# Side-chain swaps in a minibinder for an RNA polymerase delta subunit

The target was the putative DNA-directed RNA polymerase delta subunit from Mycoplasmatota.

Target sequence: METIISIAIDFLKKYKEATFDEIFIEIQKRLMPKWEKQLPNESAEQILVRKRGELYKLLTIDGSFTPLGDNLWSLRSDLL

Starting binder sequence: SDIADLMIAYLGYLLRGGGAPEFFGMKPEEVYKLFVEEMKKEGMDMDELREYAEMVIEEMVKVKNLSEEQVKELREKAIKFLKEIEELFERESQ

Computed backbone of the complex, before any changes:
Amino acid sequence: METIISIAIDFLKKYKEATFDEIFIEIQKRLMPKWEKQLPNESAEQILVRKRGELYKLLTIDGSFTPLGDNLWSLRSDLL
Amino acid sequence: SDIADLMIAYLGYLLRGGGAPEFFGMKPEEVYKLFVEEMKKEGMDMDELREYAEMVIEEMVKVKNLSEEQVKELREKAIKFLKEIEELFERESQ
Repeated sequence: METIISIAIDFLKKYKEATFDEIFIEIQKRLMPKWEKQLPNESAEQILVRKRGELYKLLTIDGSFTPLGDNLWSLRSDLL
Repeated sequence: SDIADLMIAYLGYLLRGGGAPEFFGMKPEEVYKLFVEEMKKEGMDMDELREYAEMVIEEMVKVKNLSEEQVKELREKAIKFLKEIEELFERESQ
């Protein structure tokens, strides 16, 4: 099953580090159809605002991610 | 879904030992209520939540490089977590 957290982890395993926006673009590509189905009464803009907020919260609380500064993120070293 | 991501984050928090700092500043009972509220929004029952938990655990094992010991602990914590939610979910269904 694909989730925001699992996609972000796989993305950062591949690219090692990335900006928040780069991570979100990949998540959006994979999950936008699902989000539109779950939120049929929200516009694309509303969905994206909601899901960007969710990504930020999850990057900070999940414990797998390390902020590098300058809007860059990587994984905890034991996940690389 | 929101439930799957929340579950990954919370079970990961429990694997790290839990406690302080609290998960999103919430006591465990508040977390269980959050999950029950999300279940109600989705029209989900406990059988469906258990299926989500199995998929979540498999995903965590795949992406978080968990040891066999950590997988055993994860499954034990998931069982306890699901029992707490079930108790609250059944109480609120009456």

Every structure and outcome here was predicted by computer, and none was measured.

## The binder's loops

The first design swapped the binder's phenylalanine 24 to isoleucine, in a loop where the ring had rested against the target's Lys57 and Ile61. Predicted affinity was far lower than for the parent sequence, meaning the best design so far. No reliable placement on the target emerged. A shorter, branched side chain probably could not cover the same surface.

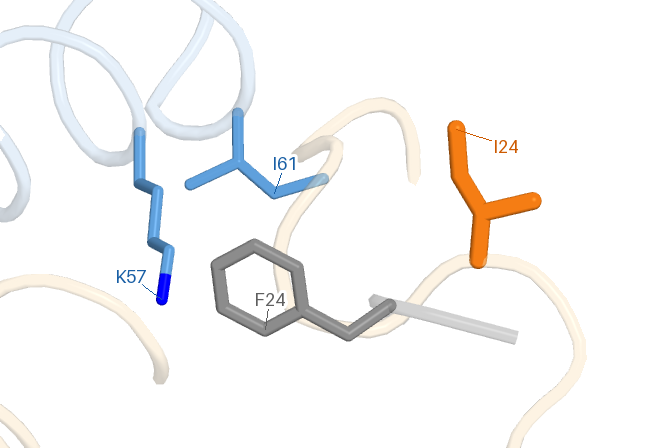
Phenylalanine 24 (gray) to isoleucine (orange), overlaid on the parent pose, with target Lys57 and Ile61 in blue. Only one of the repeated predictions is pictured each time, with dashes for its possible hydrogen bonds; some don't hold up in repeat predictions, and the text doesn't count them.

In another binder loop, lysine 64 was changed to asparagine. The lysine had touched the target's Ile9, formed a salt bridge with its Asp62 and hydrogen-bonded to its Ser64. The swap was predicted to diminish binding sharply, leaving the binder's position uncertain. Asparagine can hydrogen-bond, but presumably lacked the necessary reach and charge.

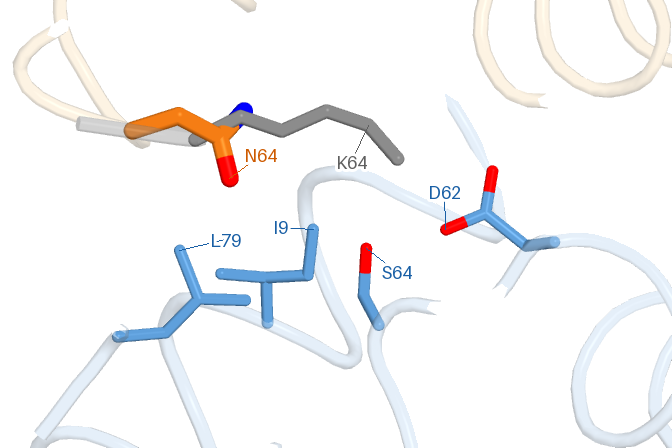
Lysine 64 to asparagine, overlaid on the parent pose near target Ile9, Asp62 and Ser64.

The next design took lysine 64 to tyrosine, with the same contacts at stake. Predicted affinity was again much lower, and no dependable complex formed. Tyrosine offers more length and nonpolar surface than asparagine, so the two results together suggested that the positive charge mattered.

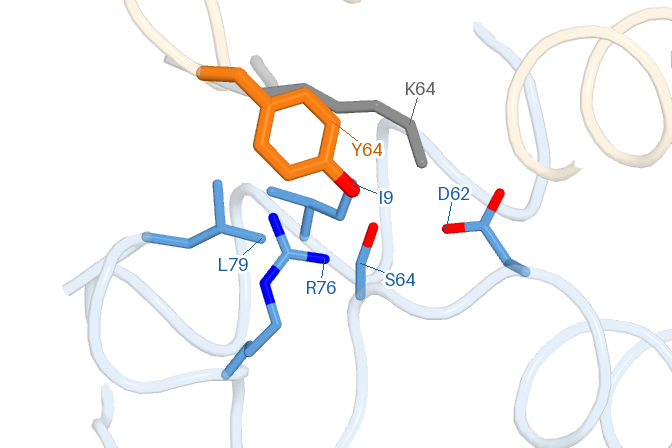
Lysine 64 to tyrosine, overlaid on the parent pose near target Ile9, Asp62 and Arg76.

## Around the target's amino terminus

On the binder's third helix, methionine 55 to tryptophan replaced a side chain lying against the target's Met1. Predicted affinity was far lower, with no trustworthy arrangement of the chains. The rigid indole may have been too bulky for a spot that suited flexible methionine.

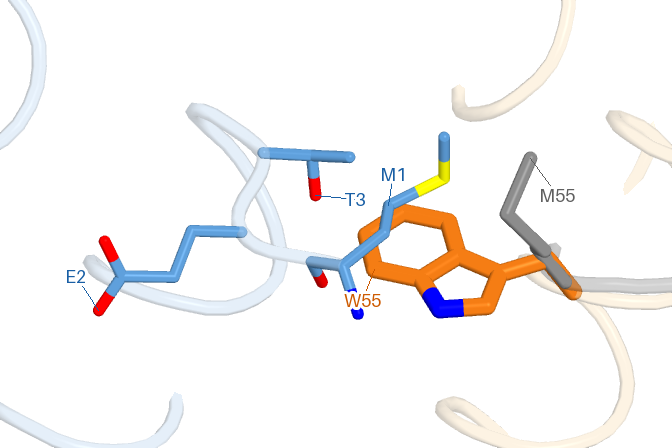
Methionine 55 to tryptophan, overlaid on the parent pose near target Met1, Glu2 and Thr3.

Aspartate 5 to leucine altered the binder's first helix. The aspartate had contacted target Thr3, Ile4 and Leu58 and hydrogen-bonded to the backbone of target Ile4 and Ile5. This swap was predicted to diminish binding greatly, and the binder could not be placed with certainty. Those isoleucines begin a helix, where exposed backbone NH groups welcome a carboxylate. Leucine, though similar in shape, cannot accept their hydrogen bonds, which likely explained the loss.

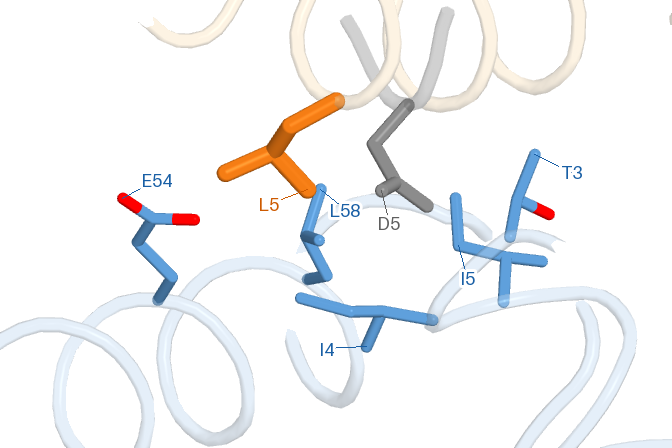
Aspartate 5 to leucine, overlaid on the parent pose near target Thr3, Ile4, Ile5 and Leu58.

One turn along, the binder's isoleucine 8, which had leaned on target Thr3 and Ile5, was swapped to threonine. Predicted affinity was essentially unchanged, and the parent sequence was retained. Thr8 kept only the Ile5 contact, while binder Asp5 lost its contact with Thr3 and its bond to the Ile5 backbone. Binder Glu59 newly touched target Met1, perhaps offsetting those losses.

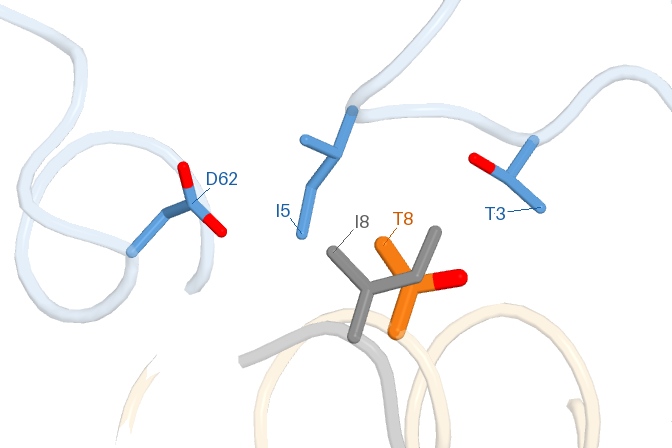
Isoleucine 8 to threonine, with target Thr3, Ile5 and Asp62.

## Along the target's first helix

Valine 63 to methionine changed the binder's third helix, where valine had sat against target Ser6 and Ile9 and hydrogen-bonded through its backbone to target Lys13. The swap was predicted to boost binding greatly, and this design became the parent sequence. Met63 kept the same partners. Elsewhere, binder Asp5 gained a hydrogen bond to target Thr3 and contact with target Ile5, while binder Glu59 lost its hydrogen bond to target Ser6. The longer side chain may have fitted the surface more snugly and helped Asp5 settle.

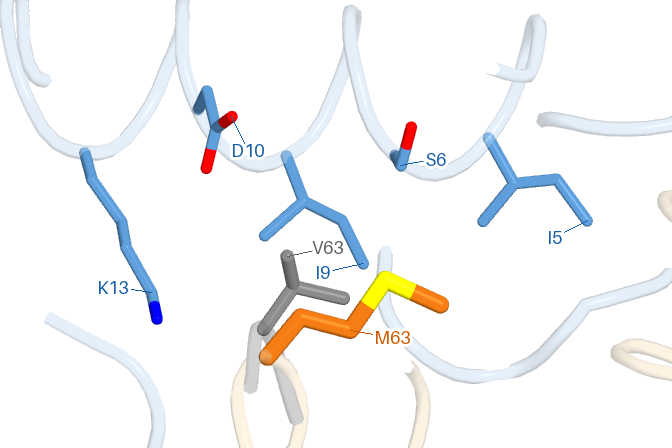
Valine 63 to methionine, with target Ser6, Ile9 and Lys13.

## Near the target's Leu58, Ile61 and Asp62

With Met63 in place, arginine 16 in the binder's first helix was changed to methionine. The arginine had hydrogen-bonded to the backbone of target Asp62. Predicted affinity was much lower, and the docking became uncertain. Methionine preserves much of the length but has no side-chain hydrogen-bond donor, a plausible cause.

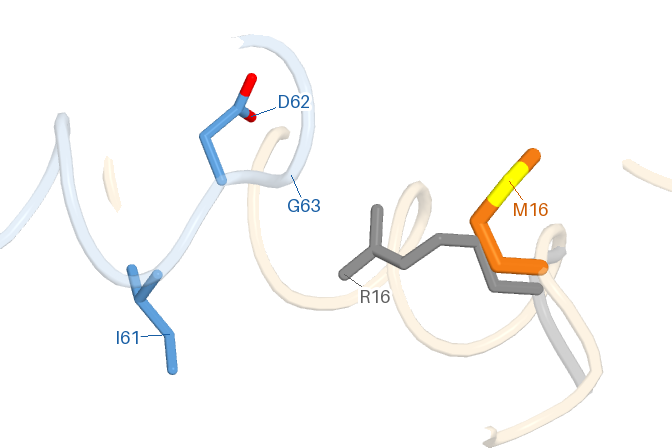
Arginine 16 to methionine, overlaid on the parent pose near target Ile61, Asp62 and Gly63.

Arginine 16 to serine put a small polar residue in place of that same link to the target's backbone. It too was predicted to diminish binding severely, without a convincing complex. Serine can donate a hydrogen bond only at short range, so the position seemed to need both length and a donor, and possibly positive charge.

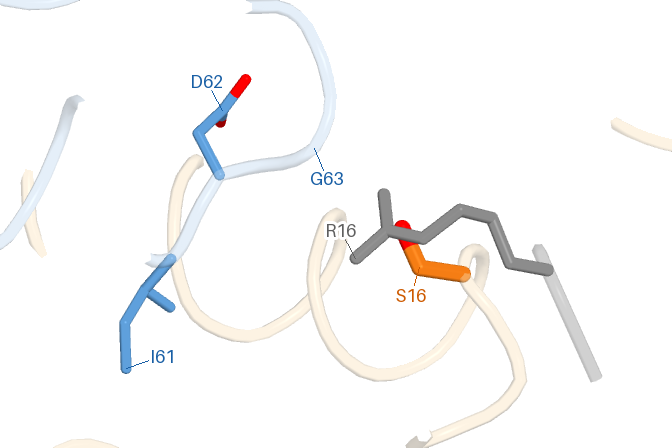
Arginine 16 to serine, with target Ile61, Asp62 and Gly63.

Aspartate 5 to glycine removed a binder side chain that now hydrogen-bonded to target Thr3, Ile4 and Ile5 and touched target Leu58. The result was far lower predicted affinity and no settled binding position. Besides giving up those bonds, glycine may have loosened the binder's helix.

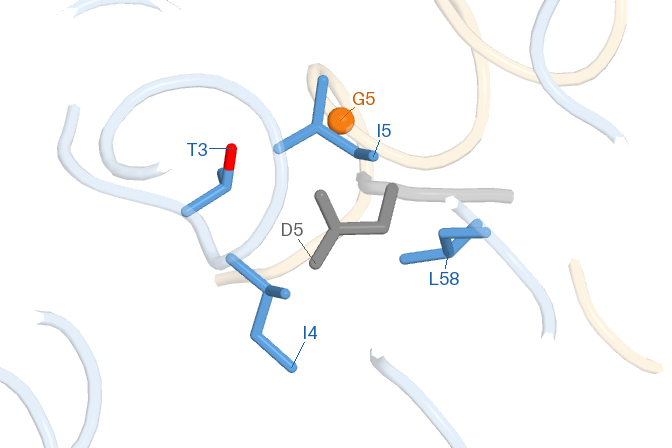
Aspartate 5 to glycine, with target Thr3, Ile4, Ile5 and Leu58.

The binder's phenylalanine 23, a loop residue resting on target Ile61, was swapped to histidine. Predicted affinity was much lower. His23 only grazed Ile61, and although binder Ala9 gained contact there, binder Met63 lost its backbone bond to target Lys13. The smaller, more polar ring was probably a poor cover for a hydrophobic side chain.

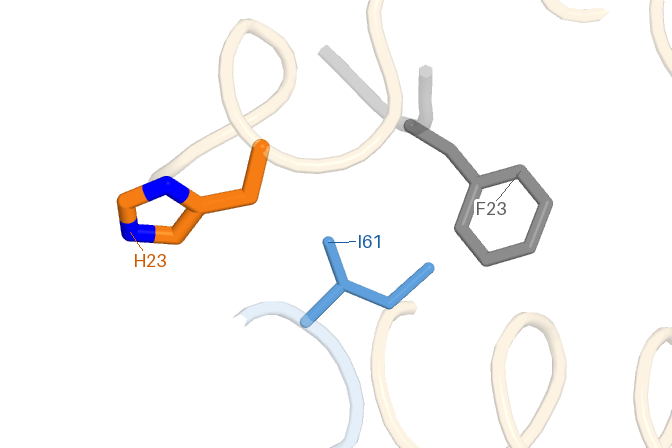
Phenylalanine 23 to histidine beside target Ile61, with the parent binder overlaid on the new pose.

## The binder's helices and the adjoining loop

Lysine 62 to tyrosine changed a residue of the binder's third helix that had only brushed target Lys13. The swap was predicted to diminish binding steeply, and no clear docking emerged. The lysine's slight contact did not explain so large an effect.

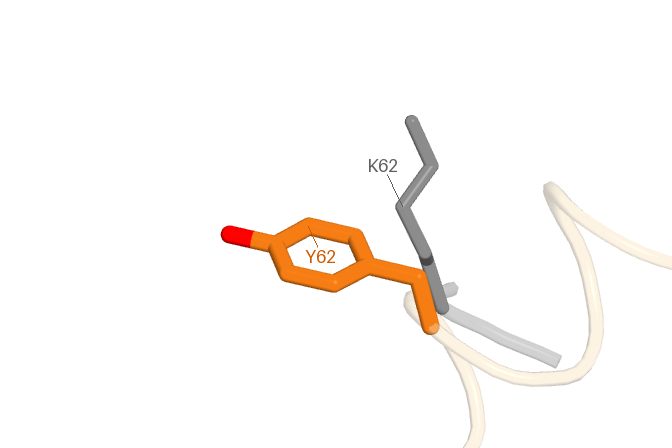
Lysine 62 to tyrosine, overlaid on the parent pose, with no target residue close enough to draw.

Another design swapped the binder's methionine 55 to phenylalanine at its contact with target Met1. Predicted affinity was lower, although Phe55 still touched Met1. The drop was milder than with tryptophan in the earlier parent sequence, consistent with a site that preferred a slim, flexible chain to a ring.

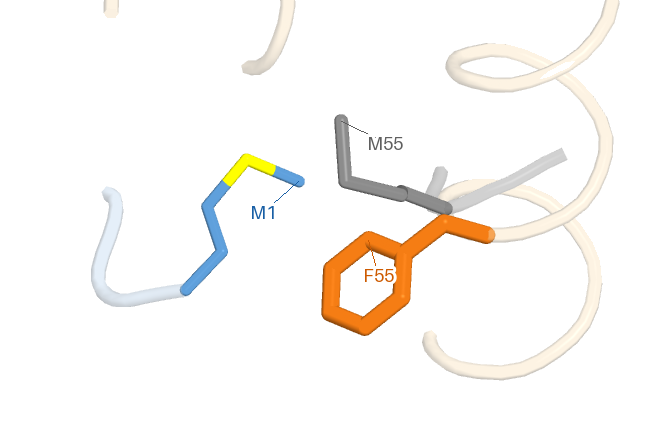
Methionine 55 to phenylalanine, with target Met1.

Aspartate 5 to phenylalanine placed a ring where the binder had hydrogen-bonded to the start of the target's first helix. For this design, predicted affinity was far lower and the complex was poorly defined. Extra hydrophobic surface apparently could not replace those bonds, even near target Ile4, Ile5 and Leu58.

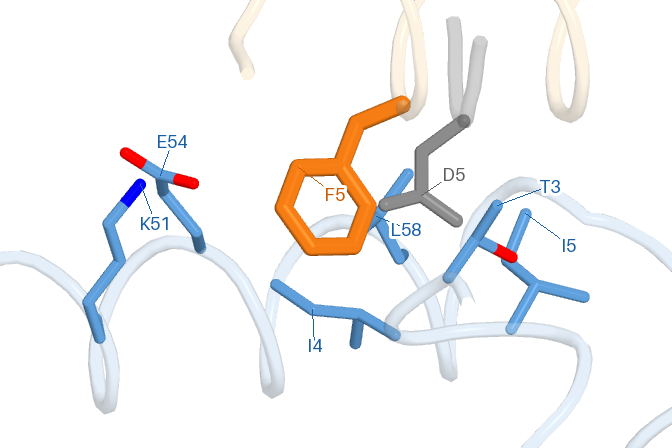
Aspartate 5 to phenylalanine, overlaid on the parent pose near target Thr3, Ile4, Ile5 and Leu58.

In the loop after the binder's third helix, asparagine 65 was changed to isoleucine. It had hydrogen-bonded to the backbone of target Asp78 and lain against target Leu79. The swap was predicted to diminish binding heavily, with no reliable fit. Losing the side-chain amide was one likely reason, and branched isoleucine may also have resisted a loop shape that asparagine adopts easily.

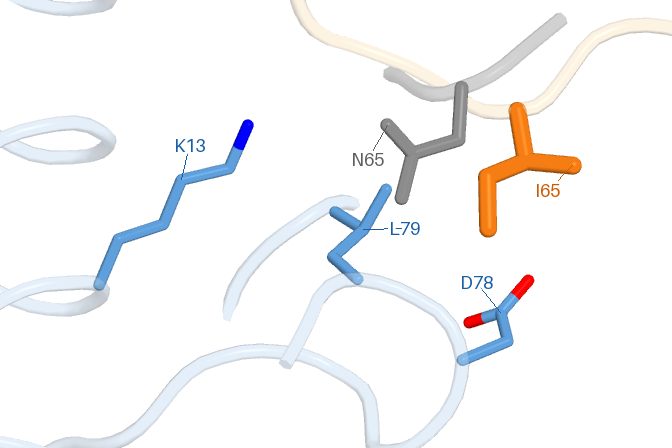
Asparagine 65 to isoleucine, with target Lys13, Asp78 and Leu79.

Aspartate 5 to proline again replaced the binder's link to target Thr3, Ile4 and Ile5. Much lower predicted affinity followed, and the binder's placement was unresolved. Proline's side chain cannot accept hydrogen bonds, so it probably shared the shortcoming of the other replacements here.

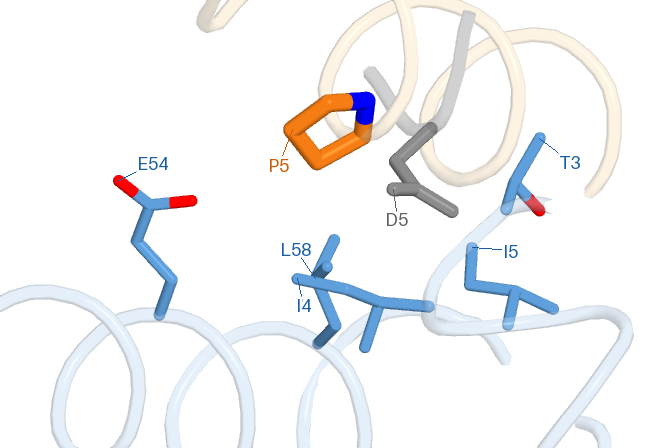
Aspartate 5 to proline, overlaid on the parent pose near target Thr3, Ile4 and Ile5.

## From the target's Met1 to Lys13

Lysine 62 to arginine kept the positive charge at a binder position that had scarcely reached target Lys13. Predicted affinity was higher, and Arg62 joined Met63 in the parent sequence. Arg62 formed a salt bridge with target Asp10, probably helped by its longer reach and broad guanidinium group. Binder Glu59 gained contact with target Met1, but also came close to the similarly charged Asp10.

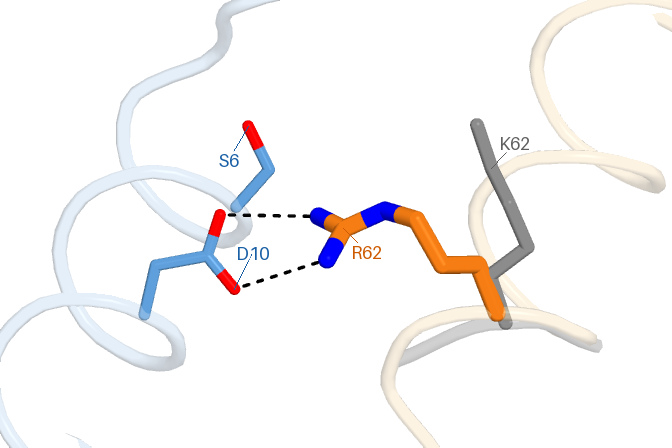
Lysine 62 to arginine, with target Ser6 and Asp10.

Glutamate 59 to lysine reversed the charge of that binder residue, which had touched target Met1 and Ser6 and sat near Asp10. The swap was predicted to diminish binding greatly. Lys59 hydrogen-bonded to the Met1 backbone, but binder Met55 lost its contact with Met1 and binder Arg62 lost its salt bridge. Glu59 may have been steadying Arg62 from one helical turn away, so removing an apparent repulsion could have cost more than it saved.

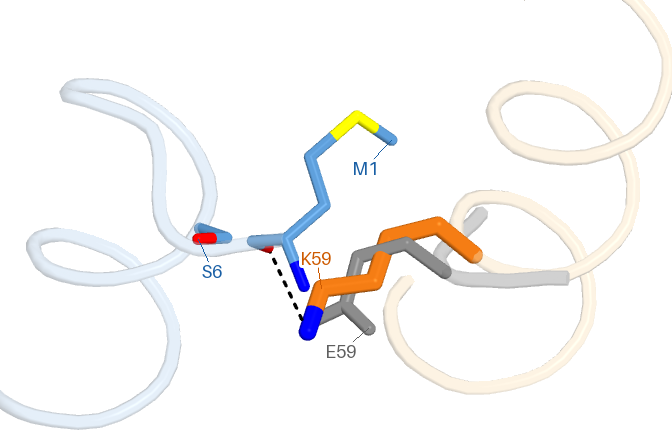
Glutamate 59 to lysine, with target Met1 and Ser6.

Aspartate 5 to tyrosine exchanged the binder's carboxylate, still bonded to target Thr3, Ile4 and Ile5, for a hydroxyl-bearing ring. Predicted affinity was far lower, and no credible bound arrangement appeared. The neutral hydroxyl probably sat too far out to mimic aspartate.

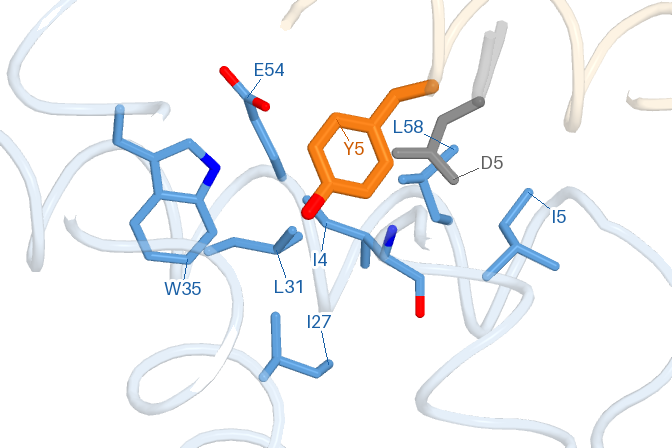
Aspartate 5 to tyrosine, overlaid on the parent pose near target Ile4, Ile5 and Leu58.

## The interface as a whole

The best design carried valine 63 to methionine and lysine 62 to arginine. Its predicted affinity was far higher than that of the starting binder, and its interface was modelled with confidence.

Best sequence: SDIADLMIAYLGYLLRGGGAPEFFGMKPEEVYKLFVEEMKKEGMDMDELREYAEMVIEEMVRMKNLSEEQVKELREKAIKFLKEIEELFERESQ

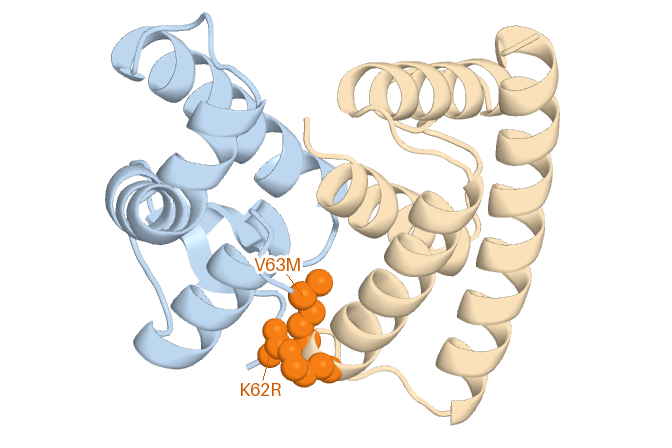
The whole complex, with the target pale blue, the binder pale orange, and the changed side chains Met63 and Arg62 as orange spheres.

The predictions favored a binder that met the target's backbone with well-placed polar side chains. These were aspartate at binder position 5 for the start of the target's first helix, arginine at 16 for target Ile61 and Asp62, and asparagine at 65 for target Asp78. Long, positive side chains suited the target's acids, with binder Arg62 pairing with Asp10 and binder Lys64 with Asp62.

For nonpolar contacts, the predictions favored phenylalanines at binder positions 23 and 24 over target Ile61, and flexible methionines at 55, against target Met1, and at 63, against target Ser6 and Ile9. Binder position 8 tolerated either isoleucine or threonine.

The binder swaps to avoid, by these predictions, were replacing Asp5, removing the charge at 16, 62 or 64, putting isoleucine at 65, shrinking either loop phenylalanine, adding a ring at 55, and reversing the charge of Glu59.